# Reading a nanobody interface with a DUF1878 protein

The target is a DUF1878 domain-containing protein from Bacillaceae, and the sequence here may be just one domain of it. The site spans several helices and nearby loops, mixing nonpolar and charged side chains.

Target sequence: MNTLETQEERIDRLELYVHLLRQLVIDQEEYSLWDWAMVNQLNNQQLHSIQQILKNSVLCLMNDELKTIPFEEVSRDLKEVLKTADCPNDDDAVKLLLNKAVKMTPYRRLQYYLD

Starting binder, a 120-residue nanobody (VHH): EVQLVESGGGLVQPGGSLTLSCAASGSTSTFDDMAWYRQAPGKKRELVAEILVNGGSSYMDSVKGRFTISRDNAKNSVYLQMNSLRAEDTAVYYCAAMNWFEIPQGFQHWGQGTLVTVSS

Backbone model:
Amino acid sequence: MNTLETQEERIDRLELYVHLLRQLVIDQEEYSLWDWAMVNQLNNQQLHSIQQILKNSVLCLMNDELKTIPFEEVSRDLKEVLKTADCPNDDDAVKLLLNKAVKMTPYRRLQYYLD
Amino acid sequence: EVQLVESGGGLVQPGGSLTLSCAASGSTSTFDDMAWYRQAPGKKRELVAEILVNGGSSYMDSVKGRFTISRDNAKNSVYLQMNSLRAEDTAVYYCAAMNWFEIPQGFQHWGQGTLVTVSS
Repeated sequence: MNTLETQEERIDRLELYVHLLRQLVIDQEEYSLWDWAMVNQLNNQQLHSIQQILKNSVLCLMNDELKTIPFEEVSRDLKEVLKTADCPNDDDAVKLLLNKAVKMTPYRRLQYYLD
Repeated sequence: EVQLVESGGGLVQPGGSLTLSCAASGSTSTFDDMAWYRQAPGKKRELVAEILVNGGSSYMDSVKGRFTISRDNAKNSVYLQMNSLRAEDTAVYYCAAMNWFEIPQGFQHWGQGTLVTVSS
């Protein structure tokens, strides 16, 4: 173990490794939302909250016994999460987030909100 | 460690029916999404039907009204009832399952397949 590396140098090295690993991902579309989250520096709780909102929306879309969640409600809930992050949180940001998500198998039905 | 095993394939006459079953083992939780795919010789594998943990389901257009997907969450099992079978339904049918927040993304688990042949 080399103890000559400072904490800042260790962070820089790990950030380089993350960047290199992003370039090695074979299916960039299936990971499109994850990559967007890394670019916007979302933490685990923020990304989990976004994905729960998206999952609940898909569950309601796919089950005829449930009411579809209105786009305005989904958008509002997504914006509330984005406001806790240092990233865009307007209508364009929500649209970009959804465009990234619909490329991923679990969230493809959210295309409903983009049509 | 997760294993999916399909059963119920076979030879059937046009207009006949089959029920496919898929049992999962080695998982400690209910899958968020389970599906049936099929692949005919020389063709791309295609999604036939999928069912979410809450029972919400969808079908490819050519099987709507003829096929019904169902699941038993307690058994981690998924079923495909196939009615009014046609020659074009001949394929190897694969069971697939995923949990949404896990890596790798997409359907992580696949069975070995069961052959369905629809022939006079």

Numbering runs sequentially along each chain and follows no antibody scheme. All structures and effects on binding are computed, and none has been checked by experiment.

All three of the nanobody's binding loops meet the target in the starting model. In CDR1, Asp32 pairs with target Lys55. CDR2 lies against target Leu59, Met62 and Asn63 and reaches Arg108 and Arg109. CDR3 covers the target helix around Lys55, the loop around Pro106 and a patch around Tyr31. Each mutant is built on the running best and compared with it, and its changes are carried forward only if predicted affinity rises.

## CDR1 and the CDR2 turn

The first mutant has isoleucine in place of Asp33, and predicted affinity stays about level. The aspartate has no stable partner, whereas the isoleucine rests against target Pro106. Binder Trp100 and Gln105 gain contacts with target Tyr107 and Pro106, respectively. However, Asp32 loses its salt bridge, and Gln105 loses its contact with target Glu30 and its backbone hydrogen bond to Tyr31. Gains and losses may simply cancel, and the starting design remains the running best.

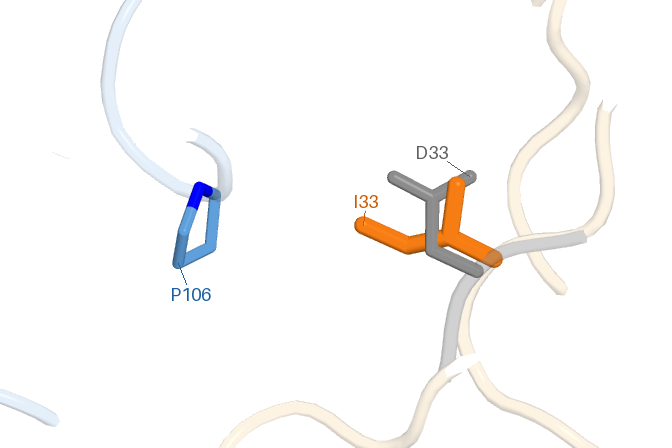
Isoleucine in place of Asp33 beside target Pro106, with the old side chain gray, the new one orange and the target blue. Each close-up shows one of several predicted models, with close polar atoms joined by dashes; the discussion ignores those that don't recur across predictions.

With leucine in place of Asn54 and glycine in place of Ser57, predicted affinity falls sharply. Asn54 normally lies against target Leu59 and Asn63 and hydrogen-bonds to both, while Ser57 pairs backbone to backbone with target Met62. The mutant cannot be placed reliably on the target. Leucine lacks the amide that bonds to the Leu59 backbone, and glycine may loosen the turn, so either could be responsible.

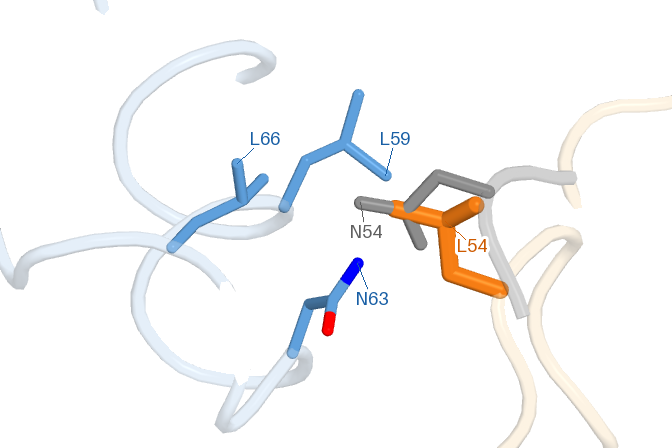
Leucine in place of Asn54, with target Leu59, Asn63 and Leu66.

Tryptophan in place of Asp32, together with glutamine in place of Gly56, also brings a large fall in predicted affinity. Tryptophan cannot reproduce the salt bridge to target Lys55. Gly56 only grazes target Met62 and Asn63, but a side chain there could crowd them or strain the turn. No dependable binding geometry emerges to distinguish these possibilities.

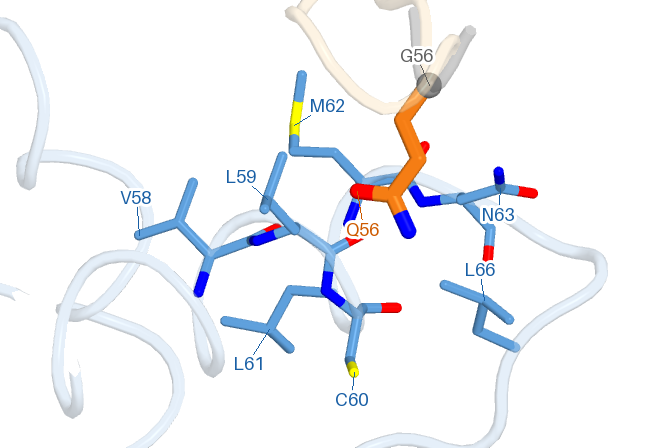
Glutamine in place of Gly56, overlaid on the earlier design's pose near target Leu59, Met62 and Asn63.

## The CDR3 contact between helix and loop

Next comes phenylalanine in place of Trp100, and predicted affinity falls. The tryptophan sits against target Lys55, Val58 and Pro106, bridging a helix and a loop. Phenylalanine is also aromatic, though smaller, but the position of this mutant on the target is uncertain, so contacts do not explain the fall.

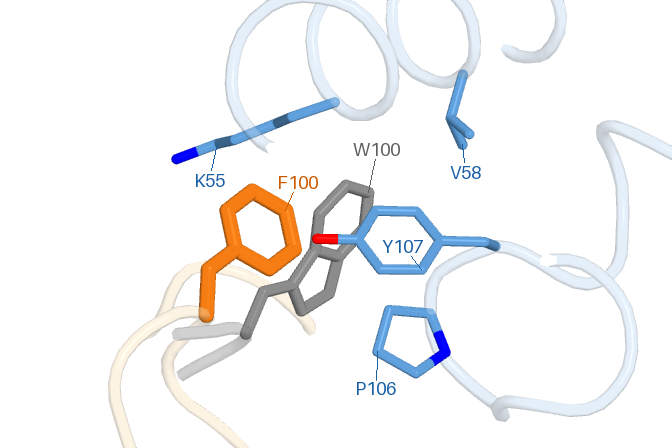
Phenylalanine in place of Trp100, overlaid on the earlier pose among target Lys55, Val58, Pro106 and Tyr107.

Another mutant combines isoleucine in place of Ser58 with glutamate in place of Trp100. Predicted affinity falls steeply, and the modeled complex is unreliable. Isoleucine has no hydroxyl to keep the serine's hydrogen bond to target Arg109. Glutamate brings a charge to the nonpolar surface of target Val58 and Pro106, where shedding its water is probably costly. The two effects cannot be separated.

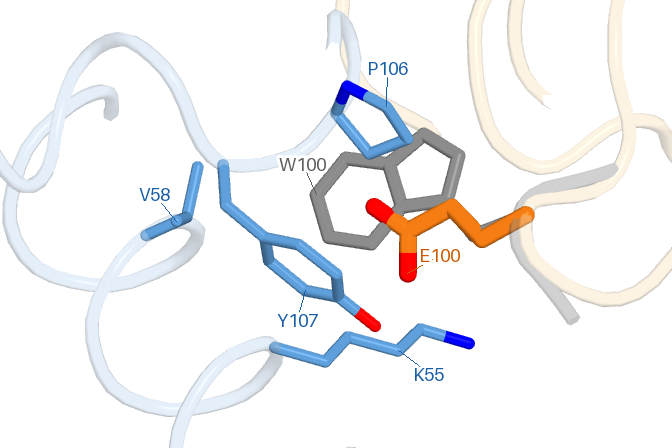
Glutamate in place of Trp100, superimposed on the earlier pose with target Lys55, Val58, Pro106 and Tyr107.

## The arginine pair and the neighboring helix

With aspartate in place of Ser58, predicted affinity rises. The hydrogen bond to target Arg109 becomes a salt bridge, and the new side chain also touches target Met62. Elsewhere, binder Trp100 picks up target Tyr107, while Gln105 gives up its backbone hydrogen bond to target Tyr31. Fuller engagement of the surface around Arg109 plausibly accounts for the gain. This mutant becomes the running best.

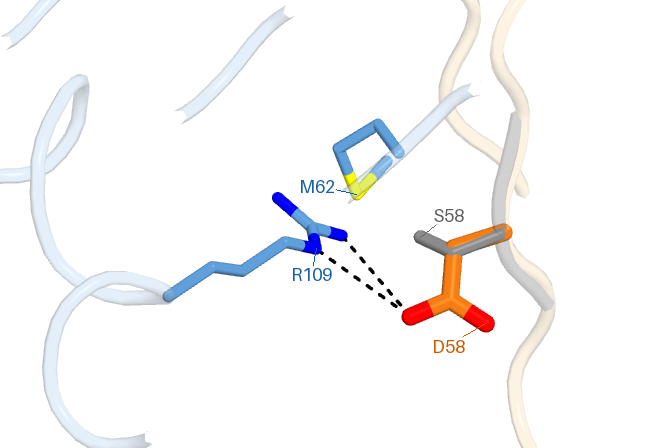
Aspartate in place of Ser58, with target Met62 and Arg109.

Glutamine in place of Glu50 makes predicted affinity fall. In the running best, this CDR2 glutamate forms salt bridges with both target Arg108 and Arg109. Glutamine manages only a hydrogen bond to Arg108, and the contacts of binder Asp58 with target Met62 and binder Gln105 with target Glu30 also lapse. Because the two side chains are nearly the same shape, the missing negative charge is the likely cause.

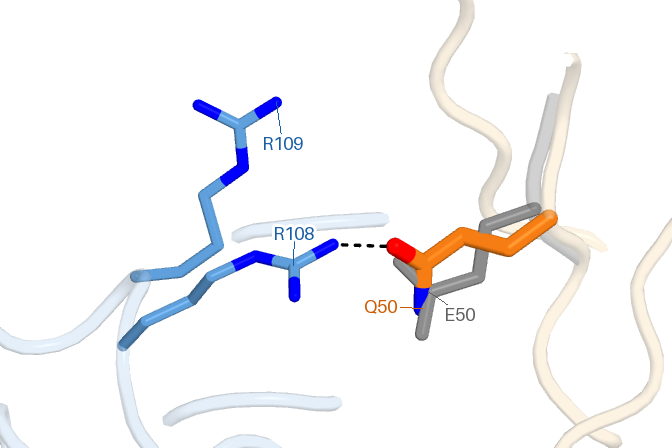
Glutamine in place of Glu50, facing target Arg108 and Arg109.

Phenylalanine in place of Trp100 is tried again, now alongside Asp58, and predicted affinity rises. The smaller ring meets the same target residues as the tryptophan: Lys55, Val58, Pro106 and Tyr107. Either ring suits this largely nonpolar surface, which includes the hydrocarbon stem of the lysine, and the contacts do not explain the reversal. The two phenylalanine mutants differ only at binder position 58, suggesting that the value of a change depends on its background, although uncertainty in the earlier model may contribute. Phe100 joins Asp58 in the running best.

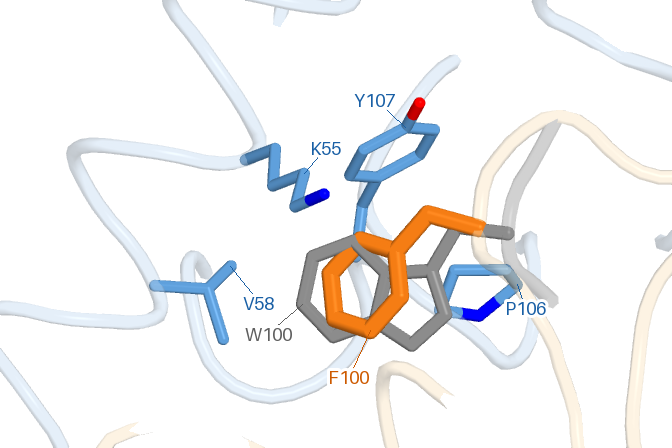
Phenylalanine in place of Trp100, with target Lys55, Val58, Pro106 and Tyr107.

For isoleucine in place of Glu50, the fall in predicted affinity is large. No trustworthy arrangement of the complex is found. Isoleucine can offer target Arg108 and Arg109 neither the glutamate's salt bridges nor a side-chain hydrogen bond, which fits the idea that this position needs a polar, and preferably acidic, residue.

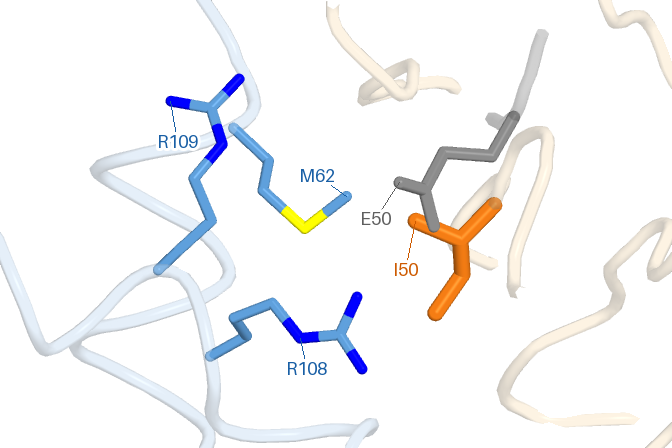
Isoleucine in place of Glu50, near target Met62, Arg108 and Arg109.

## CDR3 along the target loop

The next mutant carries arginine in place of Ser57 and arginine in place of Phe107, and predicted affinity falls a long way. Ser57 by now only brushes target Met62, and Arg57 restores the backbone hydrogen bond there. Phe107 leans on target Thr105, but Arg107 finds no lasting partner, and binder Gln105 lets go of target Glu30. Losing the ring may matter, as may adding positive charges near an already basic site, but neither change is tested alone.

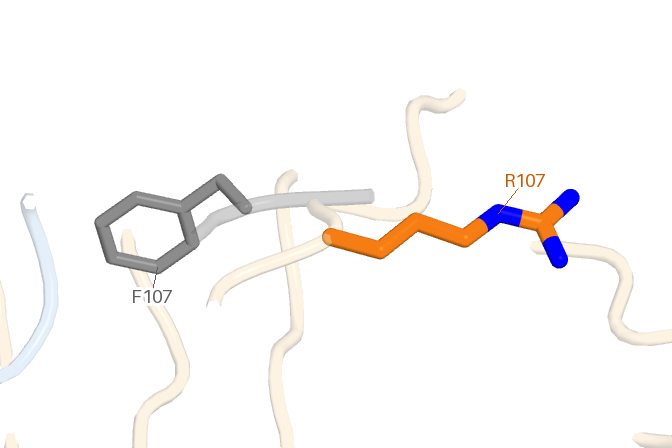
Arginine in place of Phe107, with the old binder overlaid on the new pose and no target residue near enough to draw.

Asparagine in place of Gly106 gives a steep fall in predicted affinity. The glycine just skims target Thr105 and Pro106, and the asparagine makes no persistent contact. Its neighbors rearrange: binder Gln105 loses target Glu30 and Met104, binder Phe107 takes them up, and binder Pro104 settles on target Tyr31. Glycine allows backbone angles that most residues resist, so its role may be to shape CDR3.

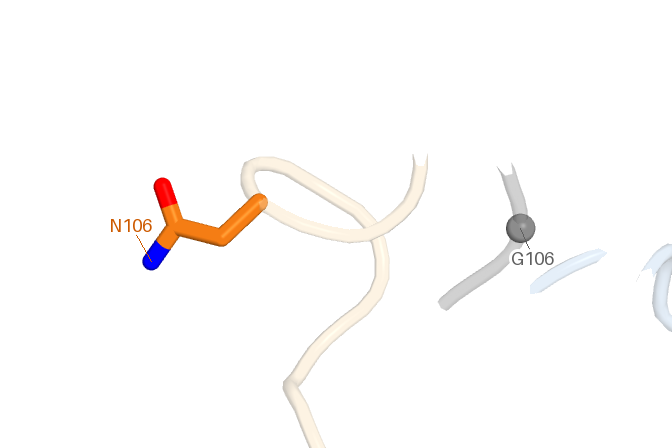
Asparagine in place of Gly106, with the old binder superimposed on the new pose and no target residue within drawing range.

With leucine in place of Pro104, predicted affinity again falls sharply. The proline makes only glancing contact with target Tyr31, and the mutant has no well-defined placement. So little direct contact can hardly explain the result. More likely, the proline ring restrains the loop in a shape that presents its neighbors to the target.

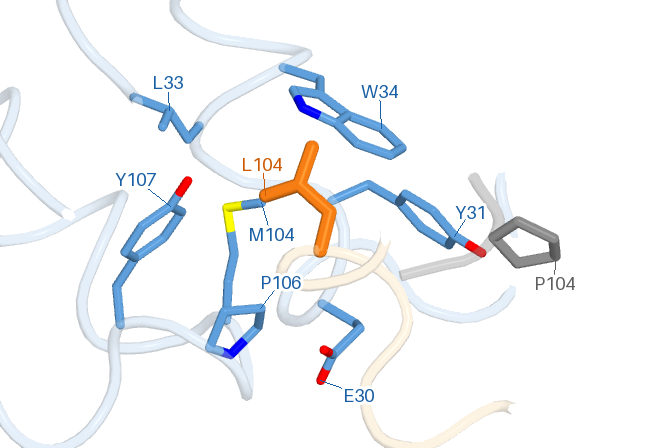
Leucine in place of Pro104, overlaid on the earlier pose near target Glu30, Tyr31, Trp34 and Met104.

Putting alanine in place of Met98 causes predicted affinity to fall. Methionine stretches across to target Thr105 and Pro106, whereas alanine holds neither. Binder Phe101 also loses target Lys55, and Gln105 loses its hydrogen bond to the target Glu30 backbone, although Pro104 gains contact with target Tyr31. The long nonpolar side chain seems to fill space that a methyl group leaves empty.

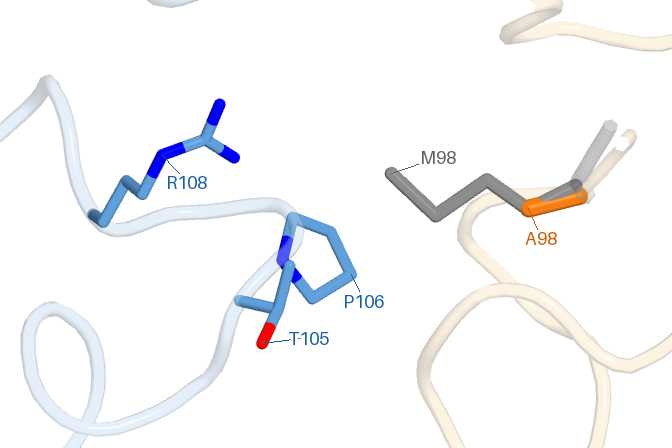
Alanine in place of Met98, with target Thr105, Pro106 and Arg108.

## The CDR2 flank and the patch around target Tyr31

Tyrosine in place of Asp58 leaves predicted affinity essentially unchanged. The aspartate touches target Met62 and Arg109 and forms a salt bridge with the latter, while tyrosine simply lies against Arg109. Aromatic rings can interact favorably with arginine, which may make up for the lost ion pair. A negative charge therefore looks optional here. The running best keeps Asp58.

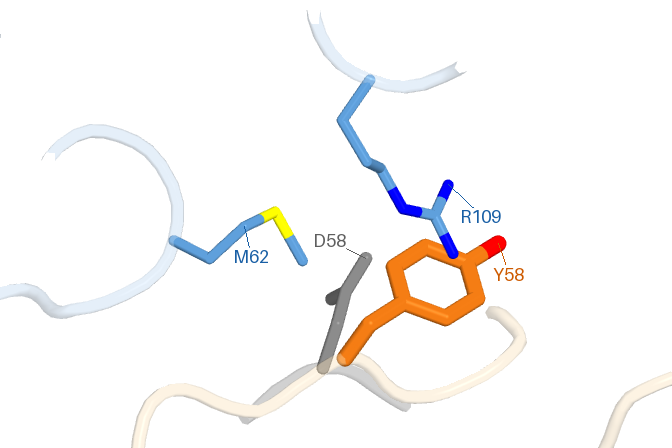
Tyrosine in place of Asp58, beside target Met62 and Arg109.

When glutamate in place of Asp32 is paired with leucine in place of Gln105, predicted affinity falls heavily. Beforehand, Asp32 pairs with target Lys55, and Gln105 touches target Glu30 and Met104 while hydrogen-bonding to the Glu30 backbone. The mutant's model is too uncertain to show new contacts. Glutamate keeps the charge but lengthens its reach, and leucine removes the amide, so either or both may disturb the fit.

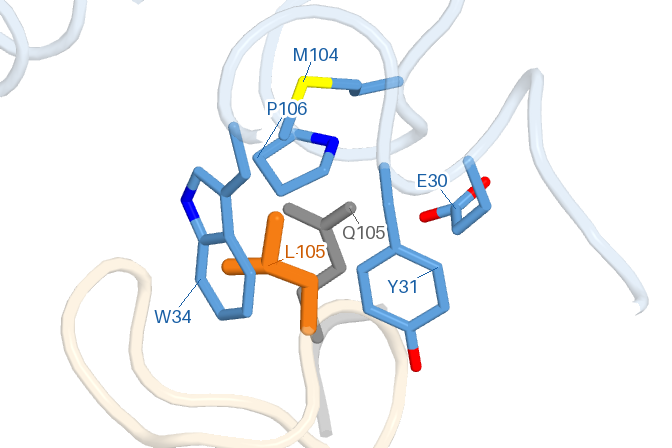
Leucine in place of Gln105, among target Glu30, Tyr31, Trp34, Met104 and Pro106.

A mutant with arginine in place of Asn54 and aspartate in place of Phe107 falls far below the running best in predicted affinity. Its position on the target is unresolved. Arginine is probably too long to copy the asparagine's fit against target Leu59 and Asn63, and aspartate offers little nonpolar surface to target Thr105. Both binder positions have now featured in repeated losses, though always with a second change.

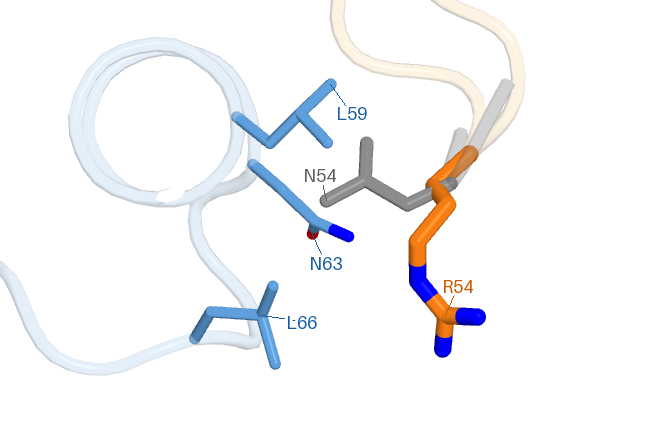
Arginine in place of Asn54, with target Leu59, Asn63 and Leu66.

With phenylalanine in place of Ile103 and proline in place of Gln105, predicted affinity rises. Ile103 has no consistent contact, whereas Phe103 lies against target Tyr31 and Trp34. Pro105 gives up the hydrogen bond to the target Glu30 backbone but still touches Glu30 and Met104, and adds Tyr31 and Trp34. Binder Met98 slips off target Thr105. Covering the two aromatic target residues plausibly outweighs these losses, and proline may also stiffen the loop. The credit belongs to the pair, and both changes are kept.

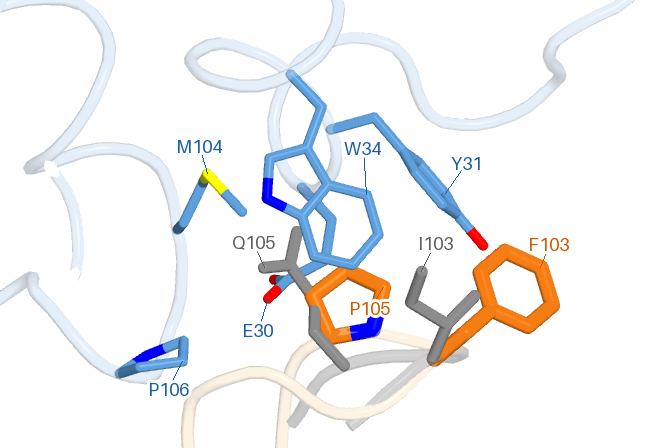
Proline in place of Gln105 and phenylalanine in place of Ile103, with target Glu30, Tyr31, Trp34, Met104 and Pro106.

## The whole interface

That mutant is the best design overall. It carries Asp58, Phe100, Phe103 and Pro105, and its predicted affinity is far above that of the starting design.

Final sequence: EVQLVESGGGLVQPGGSLTLSCAASGSTSTFDDMAWYRQAPGKKRELVAEILVNGGSDYMDSVKGRFTISRDNAKNSVYLQMNSLRAEDTAVYYCAAMNFFEFPPGFQHWGQGTLVTVSS

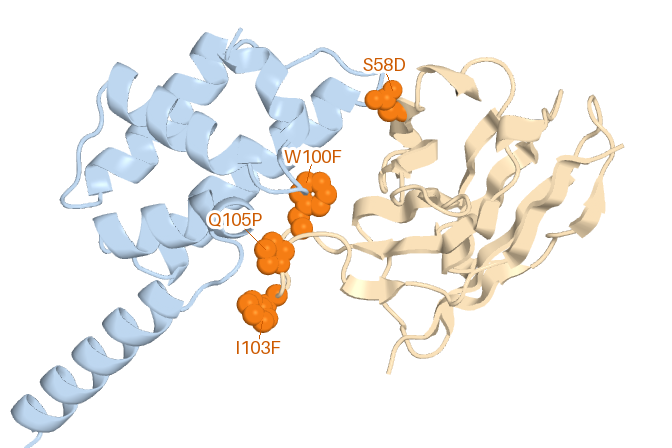
The final complex, with the target pale blue, the binder pale orange and side chains that differ from the start as orange spheres.

Opposite the target's basic residues, the predictions favor acidic partners. The clearest case is binder Glu50, facing target Arg108 and Arg109. Binder position 58 does about equally well with aspartate or tyrosine against Arg109. Asp32, paired with target Lys55, and Asn54, bonded to the target Leu59 backbone, also look worth keeping, though their replacements are seen only in double mutants.

Elsewhere the models favor nonpolar cover. Binder position 100 suits an aromatic ring between target Val58 and Pro106, with phenylalanine preferred once Asp58 is present. Met98 supplies a long side chain against target Pro106, Phe107 a ring against Thr105, and Phe103 with Pro105 a lid over Tyr31 and Trp34. Binder Leu52 and Phe101 also lie along the target helix, but are never varied.

The predictions argue against removing the charge at binder position 50, trimming Met98 to alanine and, less certainly, placing charges at 100 or 107. They also favor leaving Pro104 and Gly106 alone, since residues that scarcely meet the target may still set the shape of the loop that does.